Changes to an antibody Fv directed at SdhE

The target is the FAD assembly factor SdhE from Hyphomicrobiales: MDMESDAHTVRLRRLKFRAWHRGIREMDLIFGRFADARLAELDEADLAAFEVLLDEQDKDVFSWYCGEVPLPPEHDTPFFAKLRAFPVHQM

The starting binder is an antibody Fv: VH: QVQLVESGPEMRKPGESLKISCKTSGYLFPNDQIAWVRQLPGKGLQWMGIILPQLGSTRYHPSVQGHVTMSTDSSLTTAYLQWSSLKASDTGIYYCARRRFLDNLVIGLDSWGQGTLVTVSS VL: DIQLTQSPDSLAVSLGERATINCKSSQSLLYSYYNINFLAWYQHKSGQPPKLLFFWASTRASGVSDRFSGSGSGTDFTLTIDNLQAEDVALYYCQHSYRLPFNFGQGTKLEIK

Backbone model:
Amino acid sequence: MDMESDAHTVRLRRLKFRAWHRGIREMDLIFGRFADARLAELDEADLAAFEVLLDEQDKDVFSWYCGEVPLPPEHDTPFFAKLRAFPVHQM
Amino acid sequence: QVQLVESGPEMRKPGESLKISCKTSGYLFPNDQIAWVRQLPGKGLQWMGIILPQLGSTRYHPSVQGHVTMSTDSSLTTAYLQWSSLKASDTGIYYCARRRFLDNLVIGLDSWGQGTLVTVSS
Amino acid sequence: DIQLTQSPDSLAVSLGERATINCKSSQSLLYSYYNINFLAWYQHKSGQPPKLLFFWASTRASGVSDRFSGSGSGTDFTLTIDNLQAEDVALYYCQHSYRLPFNFGQGTKLEIK
């Protein structure tokens, strides 16, 4: 097996695991369903943005997603826009 | 062309239930929020709450929390506002509006329904 | 909760003159990271739904006349209508989107003198 291919596969597997194992149900659905549907399509910039966002507290991410408070500049990325546009409700 | 079309005028007695609708078209329904705004007799506009169609998550103004319920049906691209027990003080005009984001930042209520007159009297 | 107080409650202005409506917020609406104020202005004519005029305090919404302008930052905001026309008779509201609940101001009634 290609060592670079293994590393990428491990990274995506970890990302999907982190996306589905959140502290509130809403964030499981937002992150997890997005990861299931789009993770393989993400470029490096999107993957990095996703990893940085996954480090945040779920209540904060959800408040930004809903527009309850302003989104911090470090998360104002093309990735966040893709996340907000993704149809989370039953595909 | 974005449109929000609300259901017609309603007359009810106190204690009765009511569900009014807001049919949307011309935009991708799950991507933007729906707000409800009312105008009671002799009063200004009052923000009532928002619903996120994707998850059905709601945020209510404290003055209506527990009194109204917001919901959506994504297959019909429709938002609903309902009361299980109307009060005479609920008499007023009820607007639905799209709460739009430009990129990742909220801009406001950029498209409005025509309003639903709700009259509650004995 | 963030409260918005408009002034005046009512004003009458002659055709062709300038109308000025103020909105004061109990807390800053400026998000310094973006240098954006989360304040919007709406026009509400009798028998019609409200219409968005400005967002982010000074950004004009589509289809809004050049006679209207929005300005201000932080806690103090102004809607200005130049060369007042008969069709400008309406109620005007500010609203914030900084933090729940997203309250409106109490409204300002604009009439022709």

Numbering runs sequentially along each chain, not by an antibody scheme. Binder residues are marked heavy or light, and the rest belong to the target. All structures and binding effects here, however plausible, are predictions and have not been measured.

The site centres on a target loop, G67 to P72, which follows a helix ending in Y65 and C66. The light chain lies along this loop and meets the heavy chain at E68. Heavy CDR3 reaches across to the helix bearing F80, A81 and R84, while heavy CDR2 touches the F86 to H89 loop and a helical patch of E26, L29 and I30. Each mutant is built on the current lead, initially the starting Fv, and compared with it.

1. Light L100P puts proline in place of a CDR3 leucine that rests against target E68. Predicted binding is essentially unchanged, and the starting Fv remains the lead. Proline touches E68 too, so this contact does not seem to require leucine in particular.

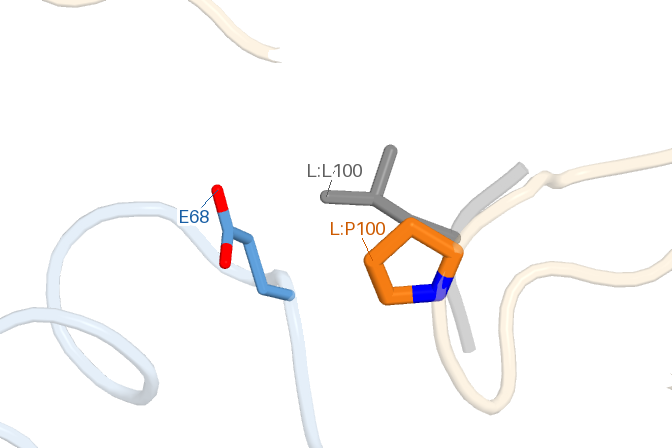
Light L100P beside target E68, with the old side chain gray, the new one orange and target residues blue. The close-ups each come from a single predicted structure, whose polar contacts are dashed; a bond that most other predictions lack is treated as absent in the text.

2. Heavy L52M + R59V alters two CDR2 residues: a leucine lying against target Y65 and C66, and an arginine salt-bridged to E68. The pair is predicted to diminish binding sharply and is dropped. Methionine keeps C66 but loses Y65, and valine hardly reaches E68. Losing the charge pair is a likely cause, though the two changes cannot be separated.

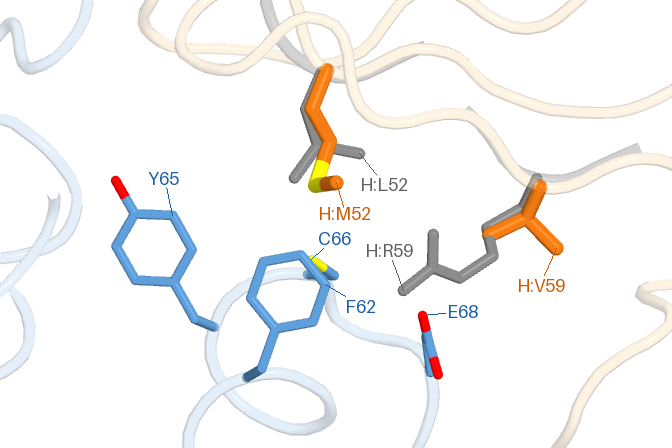
Heavy L52M + R59V with target F62, Y65, C66 and E68.

3. Heavy F101P replaces a CDR3 phenylalanine that contacts target G67 and R84. The mutant comes out behind in the prediction, so phenylalanine stays. Proline retains R84 but gives up G67. Its small ring probably cannot span both parts of the site, and it may also constrain the loop's backbone.

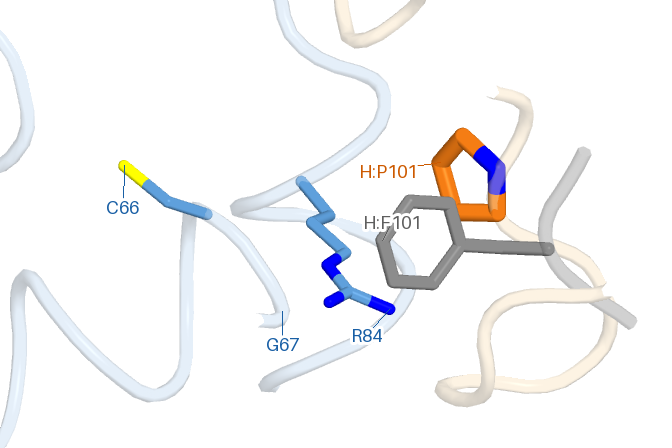
Heavy F101P with target C66, G67 and R84.

4. Light Y34T shortens a CDR1 tyrosine that hydrogen-bonds to the backbone of target L71 and lies against L71, P73 and D76. The predicted effect is neutral, and the change is not kept. Threonine makes no lasting contact with the target, which suggests that the tyrosine's interactions bring little net benefit.

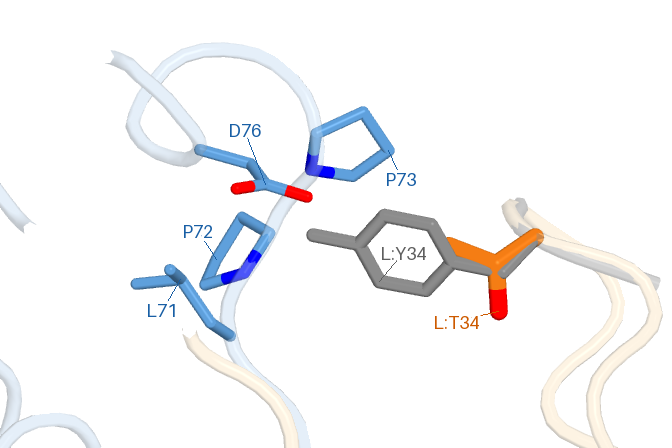
Light Y34T with target L71, P72, P73 and D76.

5. Light Y34S exchanges the same tyrosine, with its contacts to target L71, P73 and D76, for serine. This is predicted to boost binding, and the mutant becomes the current lead. Serine only grazes P73. Removing the ring cannot be the whole explanation, since threonine does that too. The smaller, unbranched serine may suit the loop better, but the contacts do not settle it.

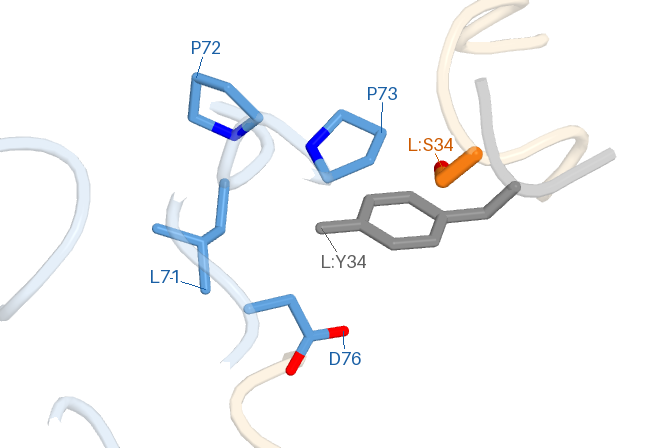
Light Y34S with target L71, P72, P73 and D76.

6. Heavy D103N removes the charge from a CDR3 aspartate that just brushes target D76. The mutant comes out level in the prediction, and the current lead stands. Asparagine is similarly peripheral to D76, so any repulsion between the two acids is probably too weak to matter.

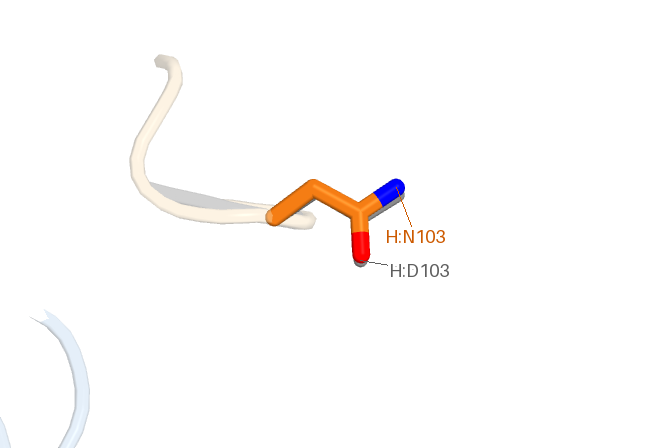
Heavy D103N, with no target residue near enough to be drawn.

7. Light Y31H swaps histidine for a CDR1 tyrosine that, in the current lead, lies along target P70, L71 and P72. The predicted effect is strongly negative, and tyrosine is retained. Histidine holds only P70. Aromatic faces pack well against proline rings, and the smaller, more polar imidazole probably covers this nonpolar stretch poorly.

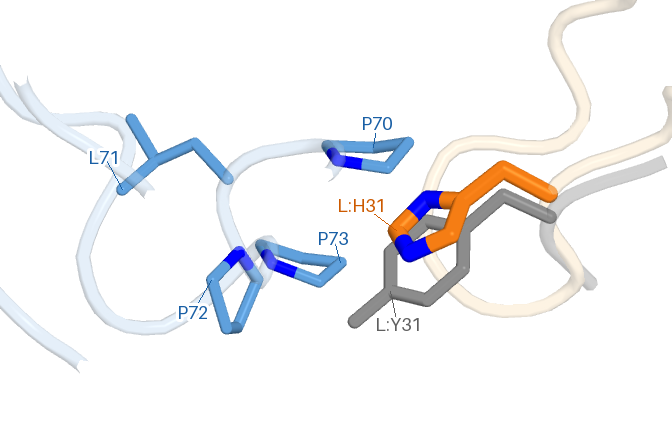
Light Y31H with target P70, L71, P72 and P73.

8. Light F38Y adds a hydroxyl to a CDR1 phenylalanine that sits against target P70. The mutant comes out ahead in the prediction and takes over as the current lead. Tyrosine keeps the P70 contact and forms no new hydrogen bond to the target. The hydroxyl might suit a partly exposed position, but the contacts leave the gain unexplained.

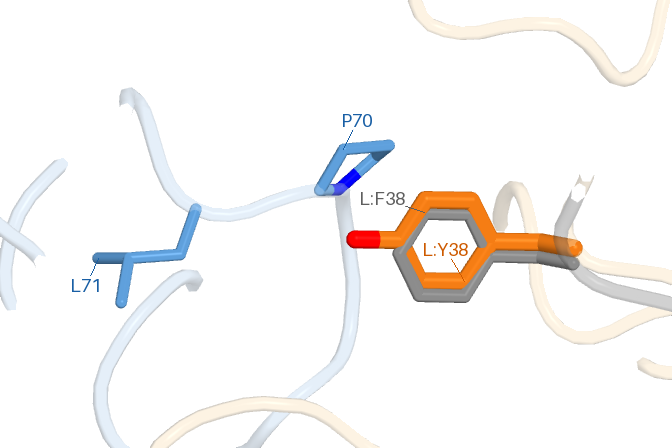
Light F38Y with target P70 and L71.

9. Heavy F29S replaces a CDR1 phenylalanine that has no persistent contact with the target. The predicted effect is positive, and the change is carried forward. Serine also stays clear of the target, but its neighbour, heavy P30, now settles against A85, F86 and P87. Some contacts elsewhere lapse, including heavy L55 with E26 and heavy L105 with L71. The benefit is probably indirect, with the loss of a bulky side chain letting CDR1 shift.

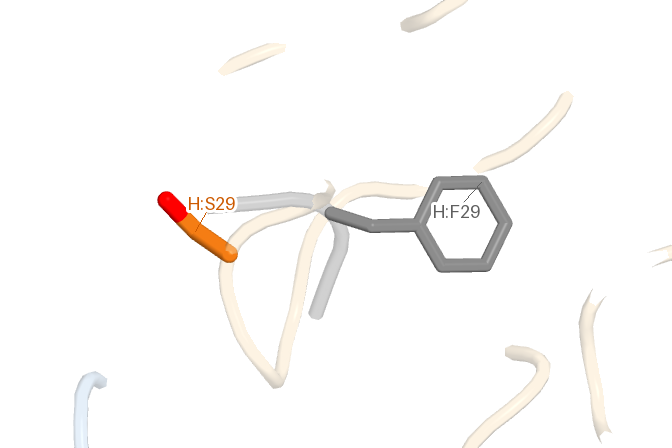
Heavy F29S, with no target residue near enough to be drawn.

10. Light Y33P puts proline in place of a CDR1 tyrosine touching target P73 and D76. Predicted binding stays about the same, and the current lead is unchanged. Proline keeps P73 and loses D76, suggesting that this edge of the interface can do without a large ring.

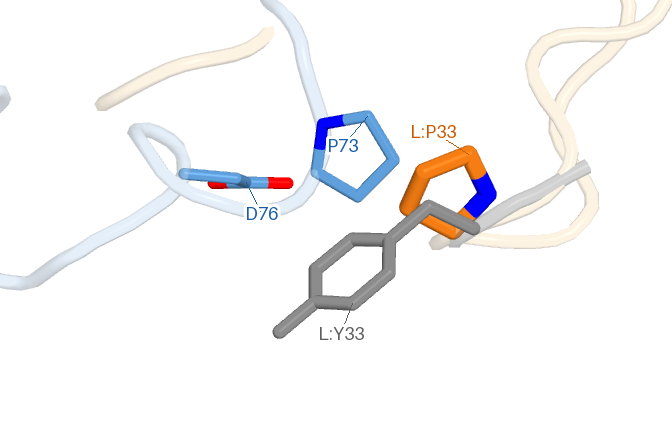
Light Y33P with target P73 and D76.

11. Heavy N31G + N104S shrinks two asparagines. Heavy N31, in CDR1, touches target R84 and hydrogen-bonds to its backbone. Heavy N104, in CDR3, sits among L71, D76, F80 and A81, with hydrogen bonds to D76, T77, A81 and R84. Together the changes are predicted to boost binding, and both enter the current lead. Glycine bonds to R84 backbone to backbone, while serine keeps only F80. Heavy L55 regains E26, and heavy L105 regains L71. Glycine's flexibility may ease the approach to R84, and the old polar contacts may scarcely have repaid the cost of shedding water, but neither change can be credited alone.

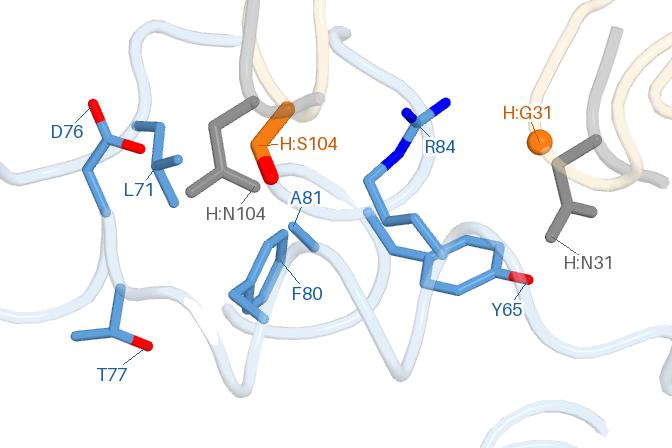
Heavy N31G + N104S with target residues including L71, D76, F80, A81 and R84.

12. Heavy G31E + light Y31I alters the glycine bonded to target R84 and the tyrosine now resting on P70 and P72. This mutant comes out behind in the prediction and is set aside. Glutamate touches R84, but without the backbone hydrogen bonding or a salt bridge to replace it. Isoleucine reaches only P70, as histidine did. Either loss, or both, could be responsible.

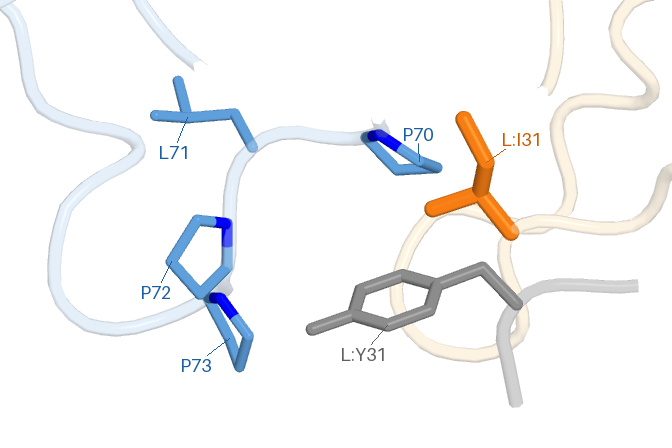
Light Y31I with target P70, L71, P72 and P73.

13. Light L100K places a positive charge where leucine touches target E68. The prediction shows no real difference, so leucine stays. Lysine makes only glancing contact with E68 and forms no salt bridge. A nearby opposite charge seems to add little here, perhaps because heavy R59 already pairs with that carboxylate.

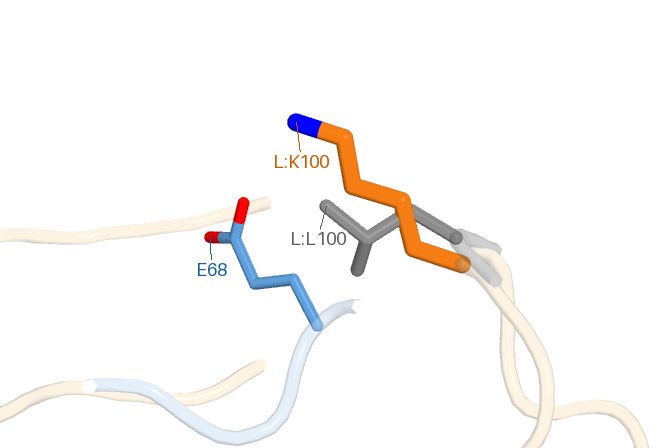
Light L100K beside target E68.

14. Heavy D103N returns in a different setting, as the aspartate now touches target A81 and hydrogen-bonds to R84 through its own backbone. The predicted effect is again neutral, and the change is not adopted. Asparagine loses both contacts and merely skims D76, so neither those contacts nor the charge appears essential.

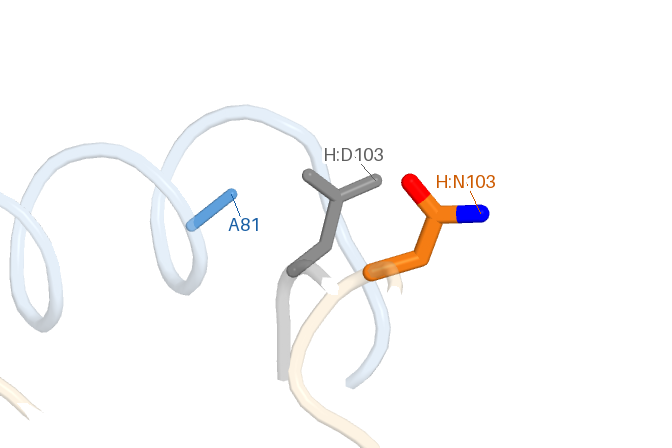
Heavy D103N beside target A81.

15. Heavy R59M + F101E replaces the arginine paired with target E68 and the phenylalanine lying across C66, G67 and R84. The mutant is predicted to diminish binding greatly, and the current lead holds. No reliable bound arrangement emerges, so there are no new contacts to read. Methionine cannot form the salt bridge, and glutamate puts a negative charge where a ring sat, not far from E68. Both are plausible liabilities, but their shares are unknown.

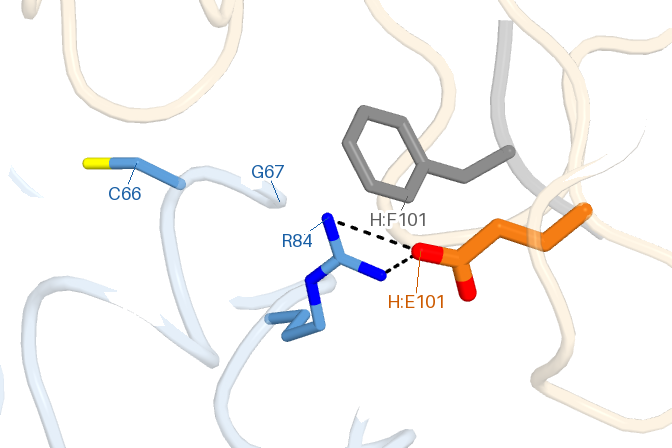
Heavy F101E with target C66, G67 and R84.

The best design overall is mutant 11, which carries light Y34S + F38Y and heavy F29S + N31G + N104S. It comes out far ahead of the starting Fv in the prediction, with a confidently modelled interface.

Its sequence is: VH: QVQLVESGPEMRKPGESLKISCKTSGYLSPGDQIAWVRQLPGKGLQWMGIILPQLGSTRYHPSVQGHVTMSTDSSLTTAYLQWSSLKASDTGIYYCARRRFLDSLVIGLDSWGQGTLVTVSS VL: DIQLTQSPDSLAVSLGERATINCKSSQSLLYSYSNINYLAWYQHKSGQPPKLLFFWASTRASGVSDRFSGSGSGTDFTLTIDNLQAEDVALYYCQHSYRLPFNFGQGTKLEIK

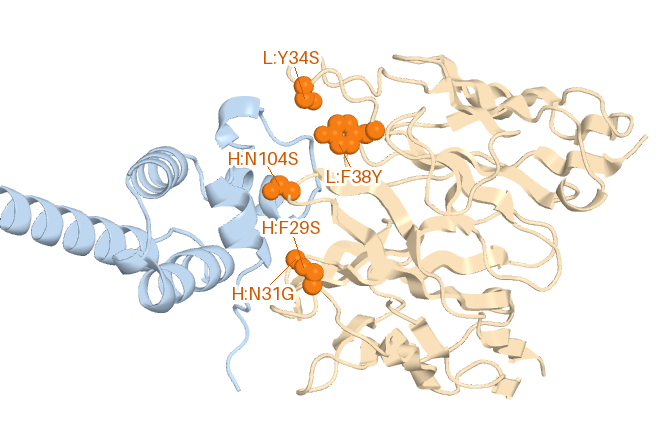
The whole final complex, with the target pale blue, the binder pale orange and side chains that differ from the start as orange spheres.

Against this target, the predictions favor a binder that grips the C66 to P72 stretch with both charge and aromatic rings. That means arginine at heavy 59 to pair with E68, although this position was only changed alongside others. It also means phenylalanine at heavy 101 to span G67 and R84, and tyrosines at light 31 and 38 around P70. Heavy Q33, Q54 and R99 hydrogen-bond to the target backbone, and heavy L55 covers L29 and I30, but no mutant tests their importance.

Around that core, the predictions favor small residues: serine at light 34 and heavy 29, and glycine at heavy 31 together with serine at heavy 104. Light 33, light 100 and heavy 103 tolerate the changes tried without gaining from them. The things to avoid are trading light Y31 or heavy F101 for a smaller side chain, combinations that remove the salt bridge to E68, and assuming that a residue with more contacts must give better predicted binding.